Side-chain changes in an antibody Fv modeled against an alanine racemase C-terminal domain-containing protein

Target, from Bacteroidota (possibly one domain of the protein): MLQRPSVIATVRIGYADGYPRQLGNGIGHMWLHGQTAPVVGNVCMDMTMLDVTDLPAVQPGDGVEVFGDHISIQQVASWCHTITYEIMTGISQRVKRVYVEAE

Starting Fv: VH: QVQLVQSGAEVKKPGASVKVSCKASGYTSRRDVIHWVRQAPGQRLEWMGWIAIKRRRTKYSQKFQGRVTITRDTSASTAYMELSSLRSEDTAVYYCAGVHEDDDKPAILEYWGQGTLVTVSS VL: DIQMTQSPSTLSASVGDRVTITCRASQSIISSLAWYQQKPGKAPKLLIYDAKKLYSGVPSRFSGSGSGTEFTLTISSLQPDDFATYYCQQAYNSPYTFGQGTKVEIK

Predicted complex (target, then binder):
Amino acid sequence: MLQRPSVIATVRIGYADGYPRQLGNGIGHMWLHGQTAPVVGNVCMDMTMLDVTDLPAVQPGDGVEVFGDHISIQQVASWCHTITYEIMTGISQRVKRVYVEAE
Amino acid sequence: QVQLVQSGAEVKKPGASVKVSCKASGYTSRRDVIHWVRQAPGQRLEWMGWIAIKRRRTKYSQKFQGRVTITRDTSASTAYMELSSLRSEDTAVYYCAGVHEDDDKPAILEYWGQGTLVTVSS
Amino acid sequence: DIQMTQSPSTLSASVGDRVTITCRASQSIISSLAWYQQKPGKAPKLLIYDAKKLYSGVPSRFSGSGSGTEFTLTISSLQPDDFATYYCQQAYNSPYTFGQGTKVEIK
Repeated sequence: MLQRPSVIATVRIGYADGYPRQLGNGIGHMWLHGQTAPVVGNVCMDMTMLDVTDLPAVQPGDGVEVFGDHISIQQVASWCHTITYEIMTGISQRVKRVYVEAE
Repeated sequence: QVQLVQSGAEVKKPGASVKVSCKASGYTSRRDVIHWVRQAPGQRLEWMGWIAIKRRRTKYSQKFQGRVTITRDTSASTAYMELSSLRSEDTAVYYCAGVHEDDDKPAILEYWGQGTLVTVSS
Repeated sequence: DIQMTQSPSTLSASVGDRVTITCRASQSIISSLAWYQQKPGKAPKLLIYDAKKLYSGVPSRFSGSGSGTEFTLTISSLQPDDFATYYCQQAYNSPYTFGQGTKVEIK
């Protein structure tokens, strides 16, 4: 049978930065290249994986919006079933944008 | 500096195939992605598909699935689009287009080839 | 597929006029929208990306606005070089569809 290859991008944000573990396994999304990419697998301590199979131009060093103008904090709170205050107090502001890791 | 240079105009009969080439000259994009877009006379632009050259991946518009094949030359920065089972409705200018390098500018069609007119007539 | 609808299809204007072109998406594309200019016999040229960001080298009289499903391209003071056809394109999900175009003609 044909395999369905996936292209995975790793970004350096994890639950140690306050990124909620509830956003794993396709619940959370991040923004890059004019599209959203879903979180794949578990949110790790310092890393999160994104499925970028349908974003053909993604490369290491590309910026990824975790929250901001396209992925609102309200949207993140909604994915976690909580209020925006909880998200804002939990997530480090330095991880608002992160970058695709080199392989 | 960056040029996408396409092969010349072609005249085909219905039922034939056409293969249009697109060579990147001076194009040093780390992205290495080429899109194909066509435009029939007086009509809107129509996206056909893309190829990610390094990862050997393609995506096709479902409208063209089964008739379009996008390939590459492993020894050059050249992409090809082949459209089979041609009909008169396939008469159009076919463009290749490259994507932007900057990640703050979404993957939009920044660099365009000059276009290749394909005419399908009996 | 996401349908893109432009209005008007044709627009007559004079040099110096403010020109507004609208593009509607059949579902939200957030801000993943580009505007192109095309002159006869030429390939399209990118003007605006991400709904409102001006591409390098494009005159500042061009601007884009909107989000979700409603988008606008504005030319604040039309110049002779601006008589062309304009297309919007969503880059949110494949197939990356274009609007039907708006031809801006001299009055």

The site comprised target W31 to T36, the mostly loop stretch from V52 to D62, and nearby V7, H70, I71, Q75 and W79. Binder residues are marked VH or VL and numbered sequentially along each chain. All structures were modeled, and every effect on binding is a prediction, not a measurement. Each candidate was compared with the baseline, the best design up to that point.

Candidate 1. The changes were V to A at VH position 99 and D to N at VL position 50. VH V99 had grazed target A57, and VL D50 had hydrogen-bonded to target H70. The candidate scored far below the baseline, with no reliable binding arrangement. A neutral amide may have partnered the histidine less well than a carboxylate, although the smaller VH residue could also have mattered.

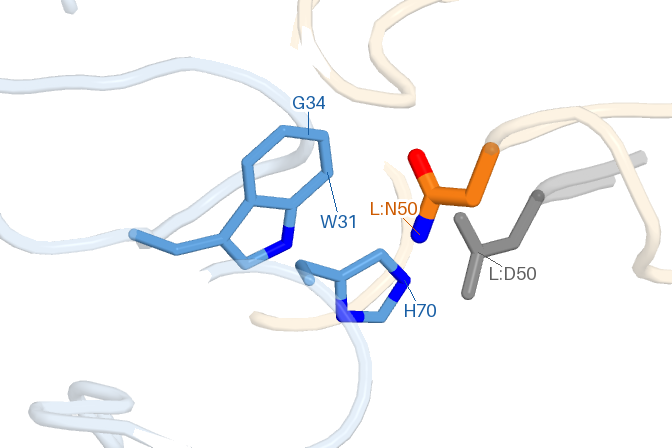
D to N at VL position 50 near target W31, G34 and H70, with the old side chain gray, the new one orange and target residues blue. Here and below, any dashes link polar atoms that lie close in one sampled model; only those that persist from model to model count as bonds in the text.

Candidate 2. R to G at VH position 31 accompanied S to L at VL position 32. The arginine had formed a salt bridge with target D62 and both packed against and hydrogen-bonded to target A57; the serine had hydrogen-bonded to the target G34 backbone. A large predicted loss followed, and placement became uncertain. Neither new side chain could supply those polar bonds, a plausible cause.

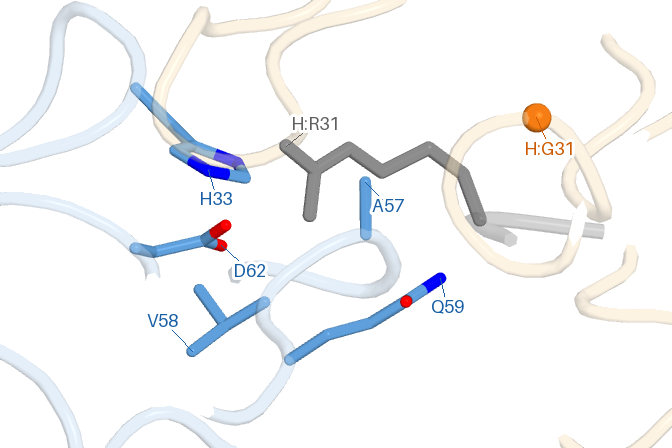
R to G at VH position 31, overlaid on the earlier pose, near target A57 and D62.

Candidate 3. This combined R to Y at VH position 31, the partner of target D62, with D to E at VH position 103. VH D103 had lain against that same acid and hydrogen-bonded to the target G63 backbone. It scored far lower and could not be placed reliably. Removing the positive charge while keeping a negative one near target D62 may have favored repulsion.

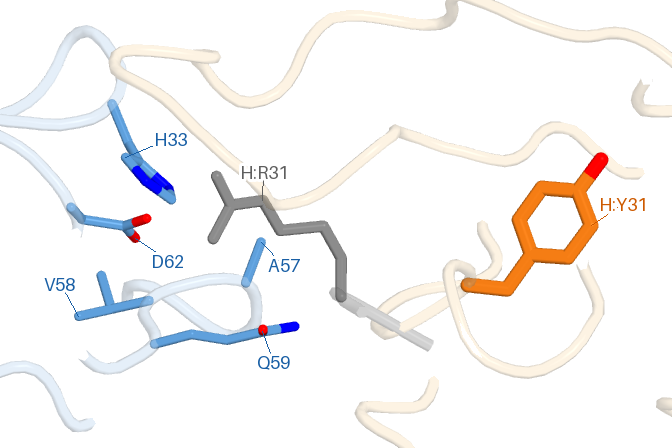
R to Y at VH position 31, overlaid on the earlier pose, near target A57 and D62.

Candidate 4. The changes were R to Q at VH position 30 and Y to W at VL position 92. Their backbones had hydrogen-bonded to target Q59 and Q35, respectively, and the tyrosine had rested against target W31. The predicted loss was large, with no dependable pose. Backbone bonds can survive substitution, so crowding by the larger indole was one possible explanation.

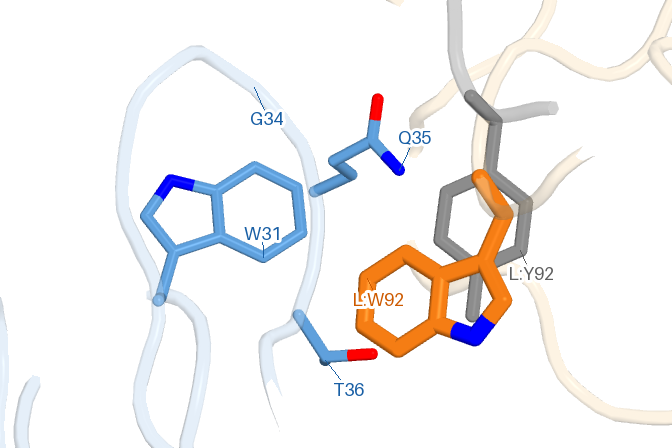
Y to W at VL position 92 near target W31, Q35 and T36.

Candidate 5. R to G at VH position 31 was paired with D to I at VH position 32. The arginine had engaged target A57 and D62, whereas the aspartate had made no steady contact. This candidate fell far below the baseline and lacked a credible pose. A third loss involving VH R31 suggested that its salt bridge mattered, though it was never changed alone.

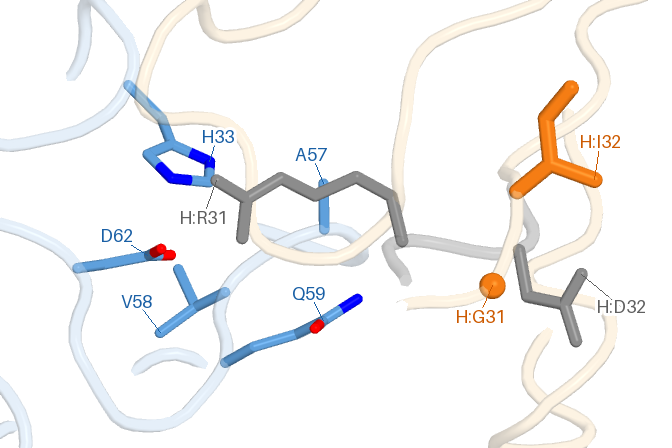
R to G and D to I at VH positions 31 and 32, overlaid on the earlier pose, near target A57, Q59 and D62.

Candidate 6. CDR-H2 received A to L at VH position 52 and R to M at VH position 55. The alanine had brushed target P56, and the arginine had packed against target V7. The outcome was a large predicted loss, with the pose unresolved. Leucine may have been too bulky, or methionine a poor substitute for a charged, hydrogen-bonding group.

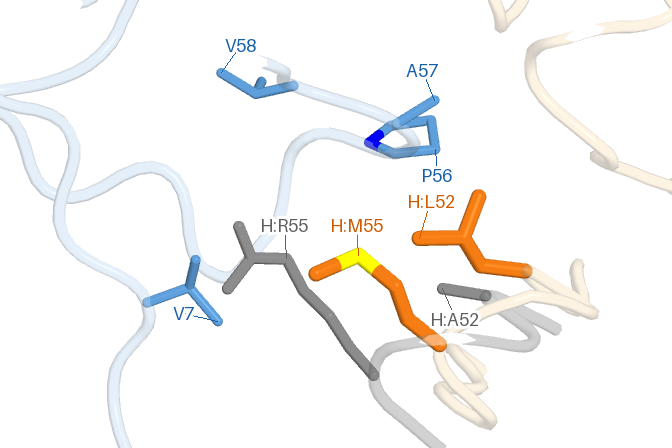
A to L and R to M at VH positions 52 and 55 near target V7 and P56.

Candidate 7. R to H at VH position 30 came with D to W at VH position 104. The arginine's backbone had bonded to target Q59; the aspartate had no consistent target partner. The pair scored far below the baseline and gave no trustworthy pose. The old contacts did not explain this, although tryptophan might have disturbed CDR-H3.

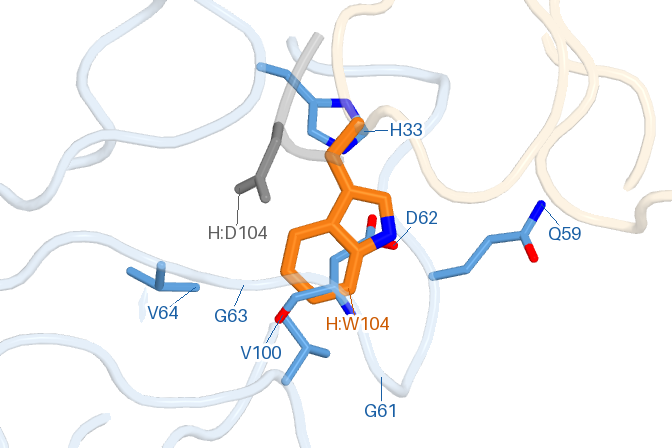
D to W at VH position 104, overlaid on the earlier pose, near target H33, D62 and G63.

Candidate 8. The changes were R to K at VH position 55, which had contacted target V7, and S to A at VL position 31, which had hydrogen-bonded to target H70. A large loss was predicted, and no pose was convincing. Lysine kept the charge, so the missing guanidinium group or serine hydroxyl may have been responsible.

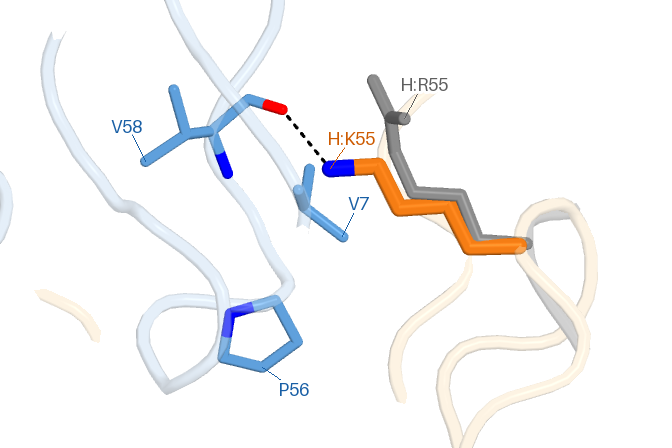
R to K at VH position 55 near target V7, P56 and V58.

Candidate 9. R to N at VH position 55 was combined with Y to F at VL position 96. The arginine had lain against target V7, and the tyrosine had lightly touched target Q35 and D54. The candidate scored below the baseline, again without a secure pose. All three replacements of VH R55 had accompanied losses, consistent with a need for arginine's reach and hydrogen bonding, though none isolated it.

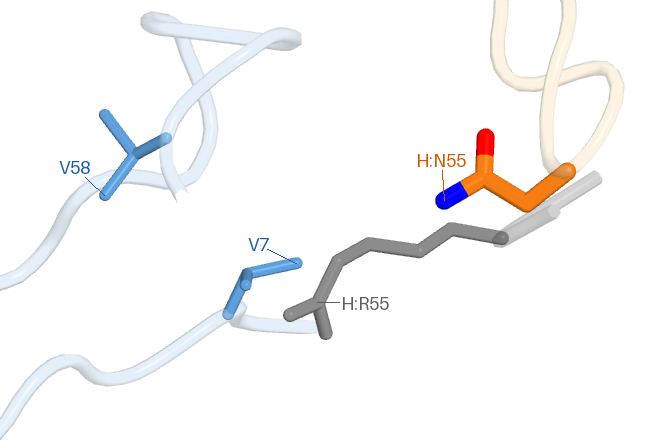
R to N at VH position 55 near target V7 and V58.

Candidate 10. This carried D to S at VH position 103 and I to F at VL position 30. The aspartate had contacted target D62 and G63, and the isoleucine target W31. The predicted loss was large, and the arrangement could not be established. The contacts offered no clear reason, since serine removed a like-charge pairing and phenylalanine remained hydrophobic.

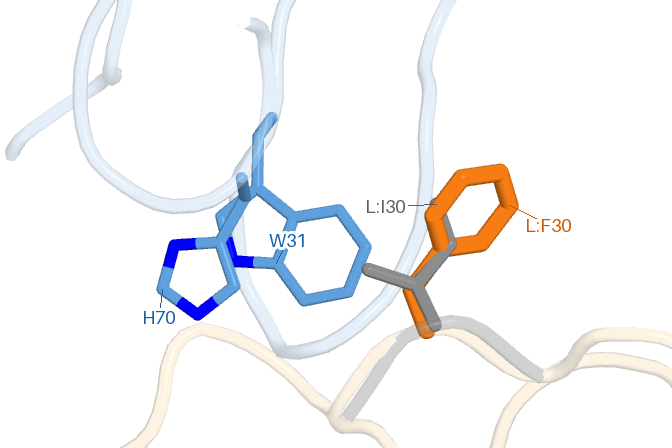
I to F at VL position 30, overlaid on the earlier pose, near target W31 and H70.

Candidate 11. R to Y at VH position 31 joined W to F at VH position 50. The arginine had paired with target D62, and the tryptophan had covered target P56. The design scored far lower, with no reliable placement. Loss of the salt bridge, a smaller ring against the proline, or both could have accounted for it.

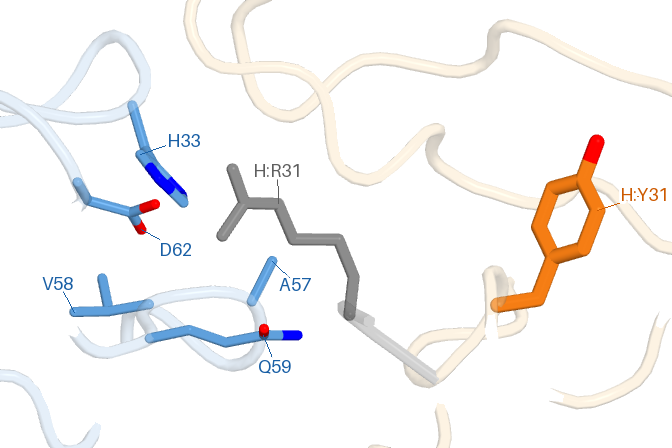
R to Y at VH position 31, overlaid on the earlier pose, near target A57, Q59 and D62.

Candidate 12. The changes were I to Y at VL position 30 and Y to N at VL position 92. Both old residues had packed against target W31, and the VL Y92 backbone had bonded to target Q35. This candidate scored above the baseline and replaced it, carrying both changes forward. VL Y30 contacted target W31, T36, I71, Q75 and W79. VL N92 kept the backbone bond and added hydrogen bonds to the side chain and backbone of target T36. VL A91 gained a bond to target Q35, while contacts from VH V33 to target A57 and VH D103 to target G63 disappeared. The smaller asparagine may have made room for the new ring, an opening that phenylalanine lacked in candidate 10.

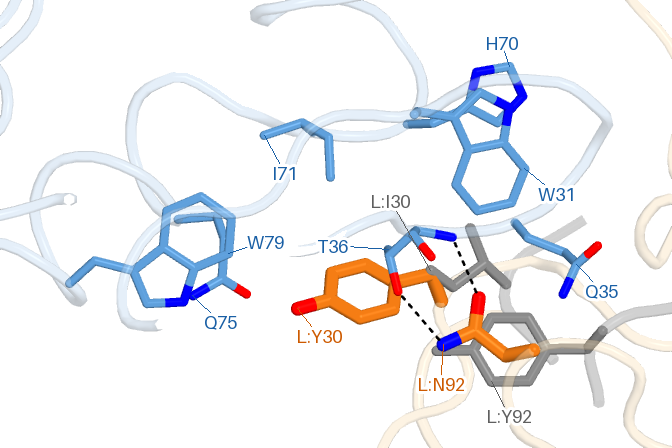
I to Y and Y to N at VL positions 30 and 92 near target W31, Q35, T36, I71 and W79.

Candidate 13. R to K at VH position 57 accompanied S to K at VL position 31. The arginine had packed against target V7, while the serine now only skimmed target W31 and H70. The result was a large predicted loss and an uncertain pose. Lysine may have fitted poorly in the serine's place, or failed to reproduce the arginine's packing.

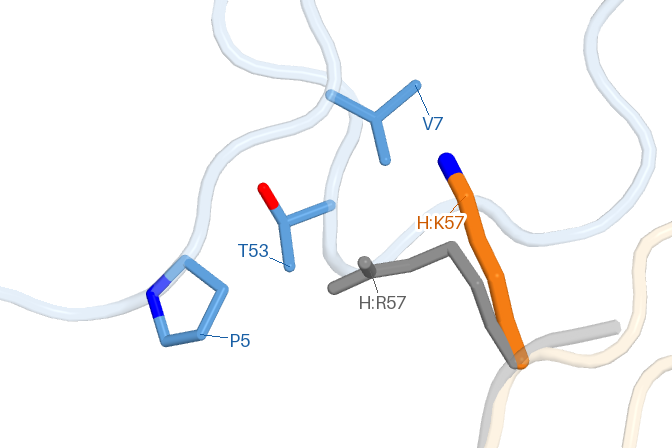
R to K at VH position 57, overlaid on the earlier pose, near target P5, V7 and T53.

Candidate 14. CDR-H3 received P to Y at VH position 106 and A to T at VH position 107. The proline had made slight contact with target H33 and G34, and the alanine had shared a backbone hydrogen bond with target H33. A large predicted gain made this the baseline, with both changes retained. VH Y106 packed against target H33, P56 and A57, and VH T107 against target Q35 and P56. VH R57 gained bonds to the target L55 and P56 backbones, and VH K105 met target G34, although VL A91 lost its bond to target Q35. Together, the larger side chains probably filled the space between the two target segments.

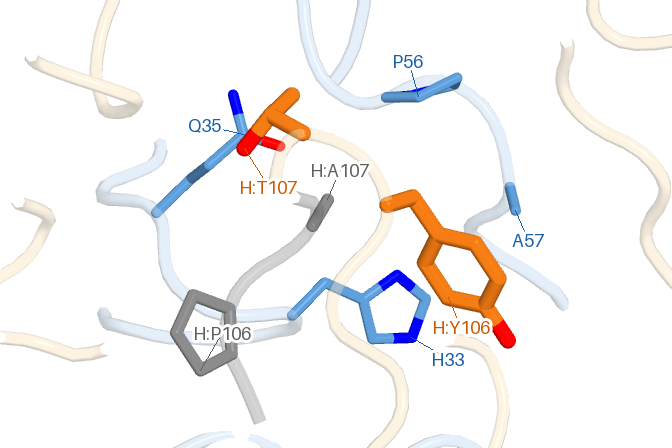
P to Y and A to T at VH positions 106 and 107, with the old binder overlaid on the new pose, near target H33, Q35, P56 and A57.

Candidate 15. The changes were A to D at VH position 52, which had packed against target P56, and S to P at VL position 94, which had hydrogen-bonded to target D54. The candidate scored about level with the baseline and was not kept. VH D52 bonded to the target A57 backbone, VH R55 touched that residue, and VL P94 rested against target D54. However, VH R57 lost its bond to target P56, and VH Y106 its packing there, so the exchanges apparently canceled out.

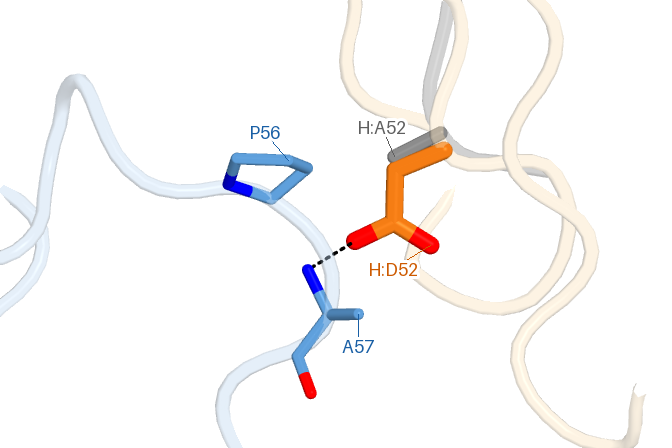
A to D at VH position 52 near target P56 and A57.

Candidate 16. W to F at VH position 50 was paired with D to V at VH position 104. The tryptophan had packed against target P56, and the aspartate had grazed target H33 and G34. This scored far below the baseline. The new residues touched the same partners, but VH K105 lost contact with target G34. That small difference did not explain the size of the loss; as in candidate 11, the smaller ring may have covered the proline less well.

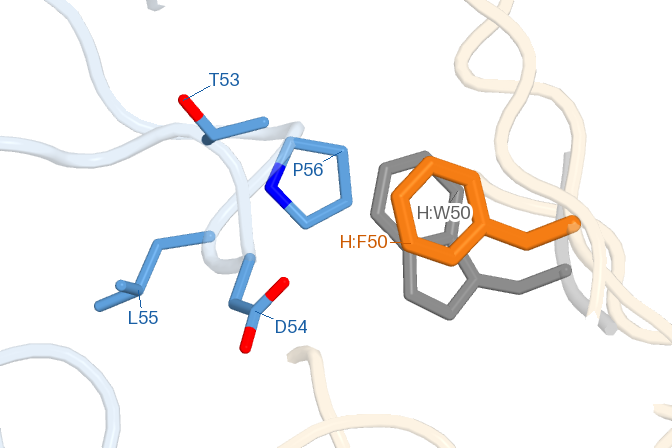
W to F at VH position 50 near target D54, L55 and P56.

Candidate 14 was the best design overall, scoring far above the start with a confidently modeled interface. It carried VL Y30, VL N92, VH Y106 and VH T107.

Final Fv: VH: QVQLVQSGAEVKKPGASVKVSCKASGYTSRRDVIHWVRQAPGQRLEWMGWIAIKRRRTKYSQKFQGRVTITRDTSASTAYMELSSLRSEDTAVYYCAGVHEDDDKYTILEYWGQGTLVTVSS VL: DIQMTQSPSTLSASVGDRVTITCRASQSIYSSLAWYQQKPGKAPKLLIYDAKKLYSGVPSRFSGSGSGTEFTLTISSLQPDDFATYYCQQANNSPYTFGQGTKVEIK

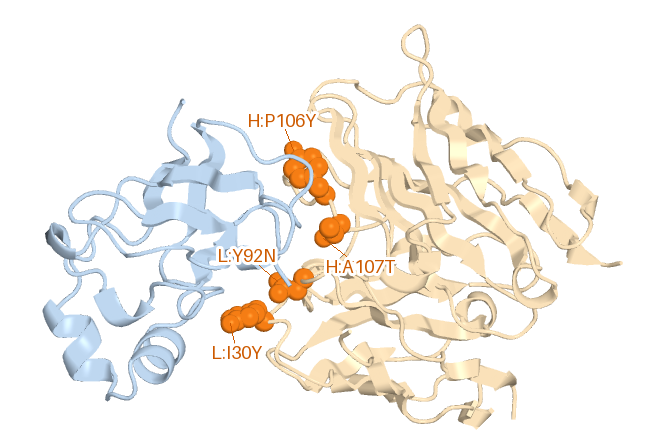
The final complex, with the target pale blue, the binder pale orange and side chains differing from the start as orange spheres.

The predictions favored enclosing target P56 with aromatic VH W50 and Y106 and compact VH V33, A52 and T107. They also favored an aromatic side chain at VL position 30 against target W31 and I71, together with a small amide at VL position 92 bonding to target T36. Arginine suited VH position 31, opposite target D62, and VH positions 55 and 57, which bonded to backbone groups between target T53 and V58. Polar VL S32, D50, S94 and Y96 supplied hydrogen bonds to target G34, H70, D54 and Q35. Changes to avoid, on these predictions, included replacing those arginines even with lysine, shrinking VH W50, enlarging VL position 92 and making VH position 104 hydrophobic. Because every candidate carried two changes, each single-position preference remained an inference.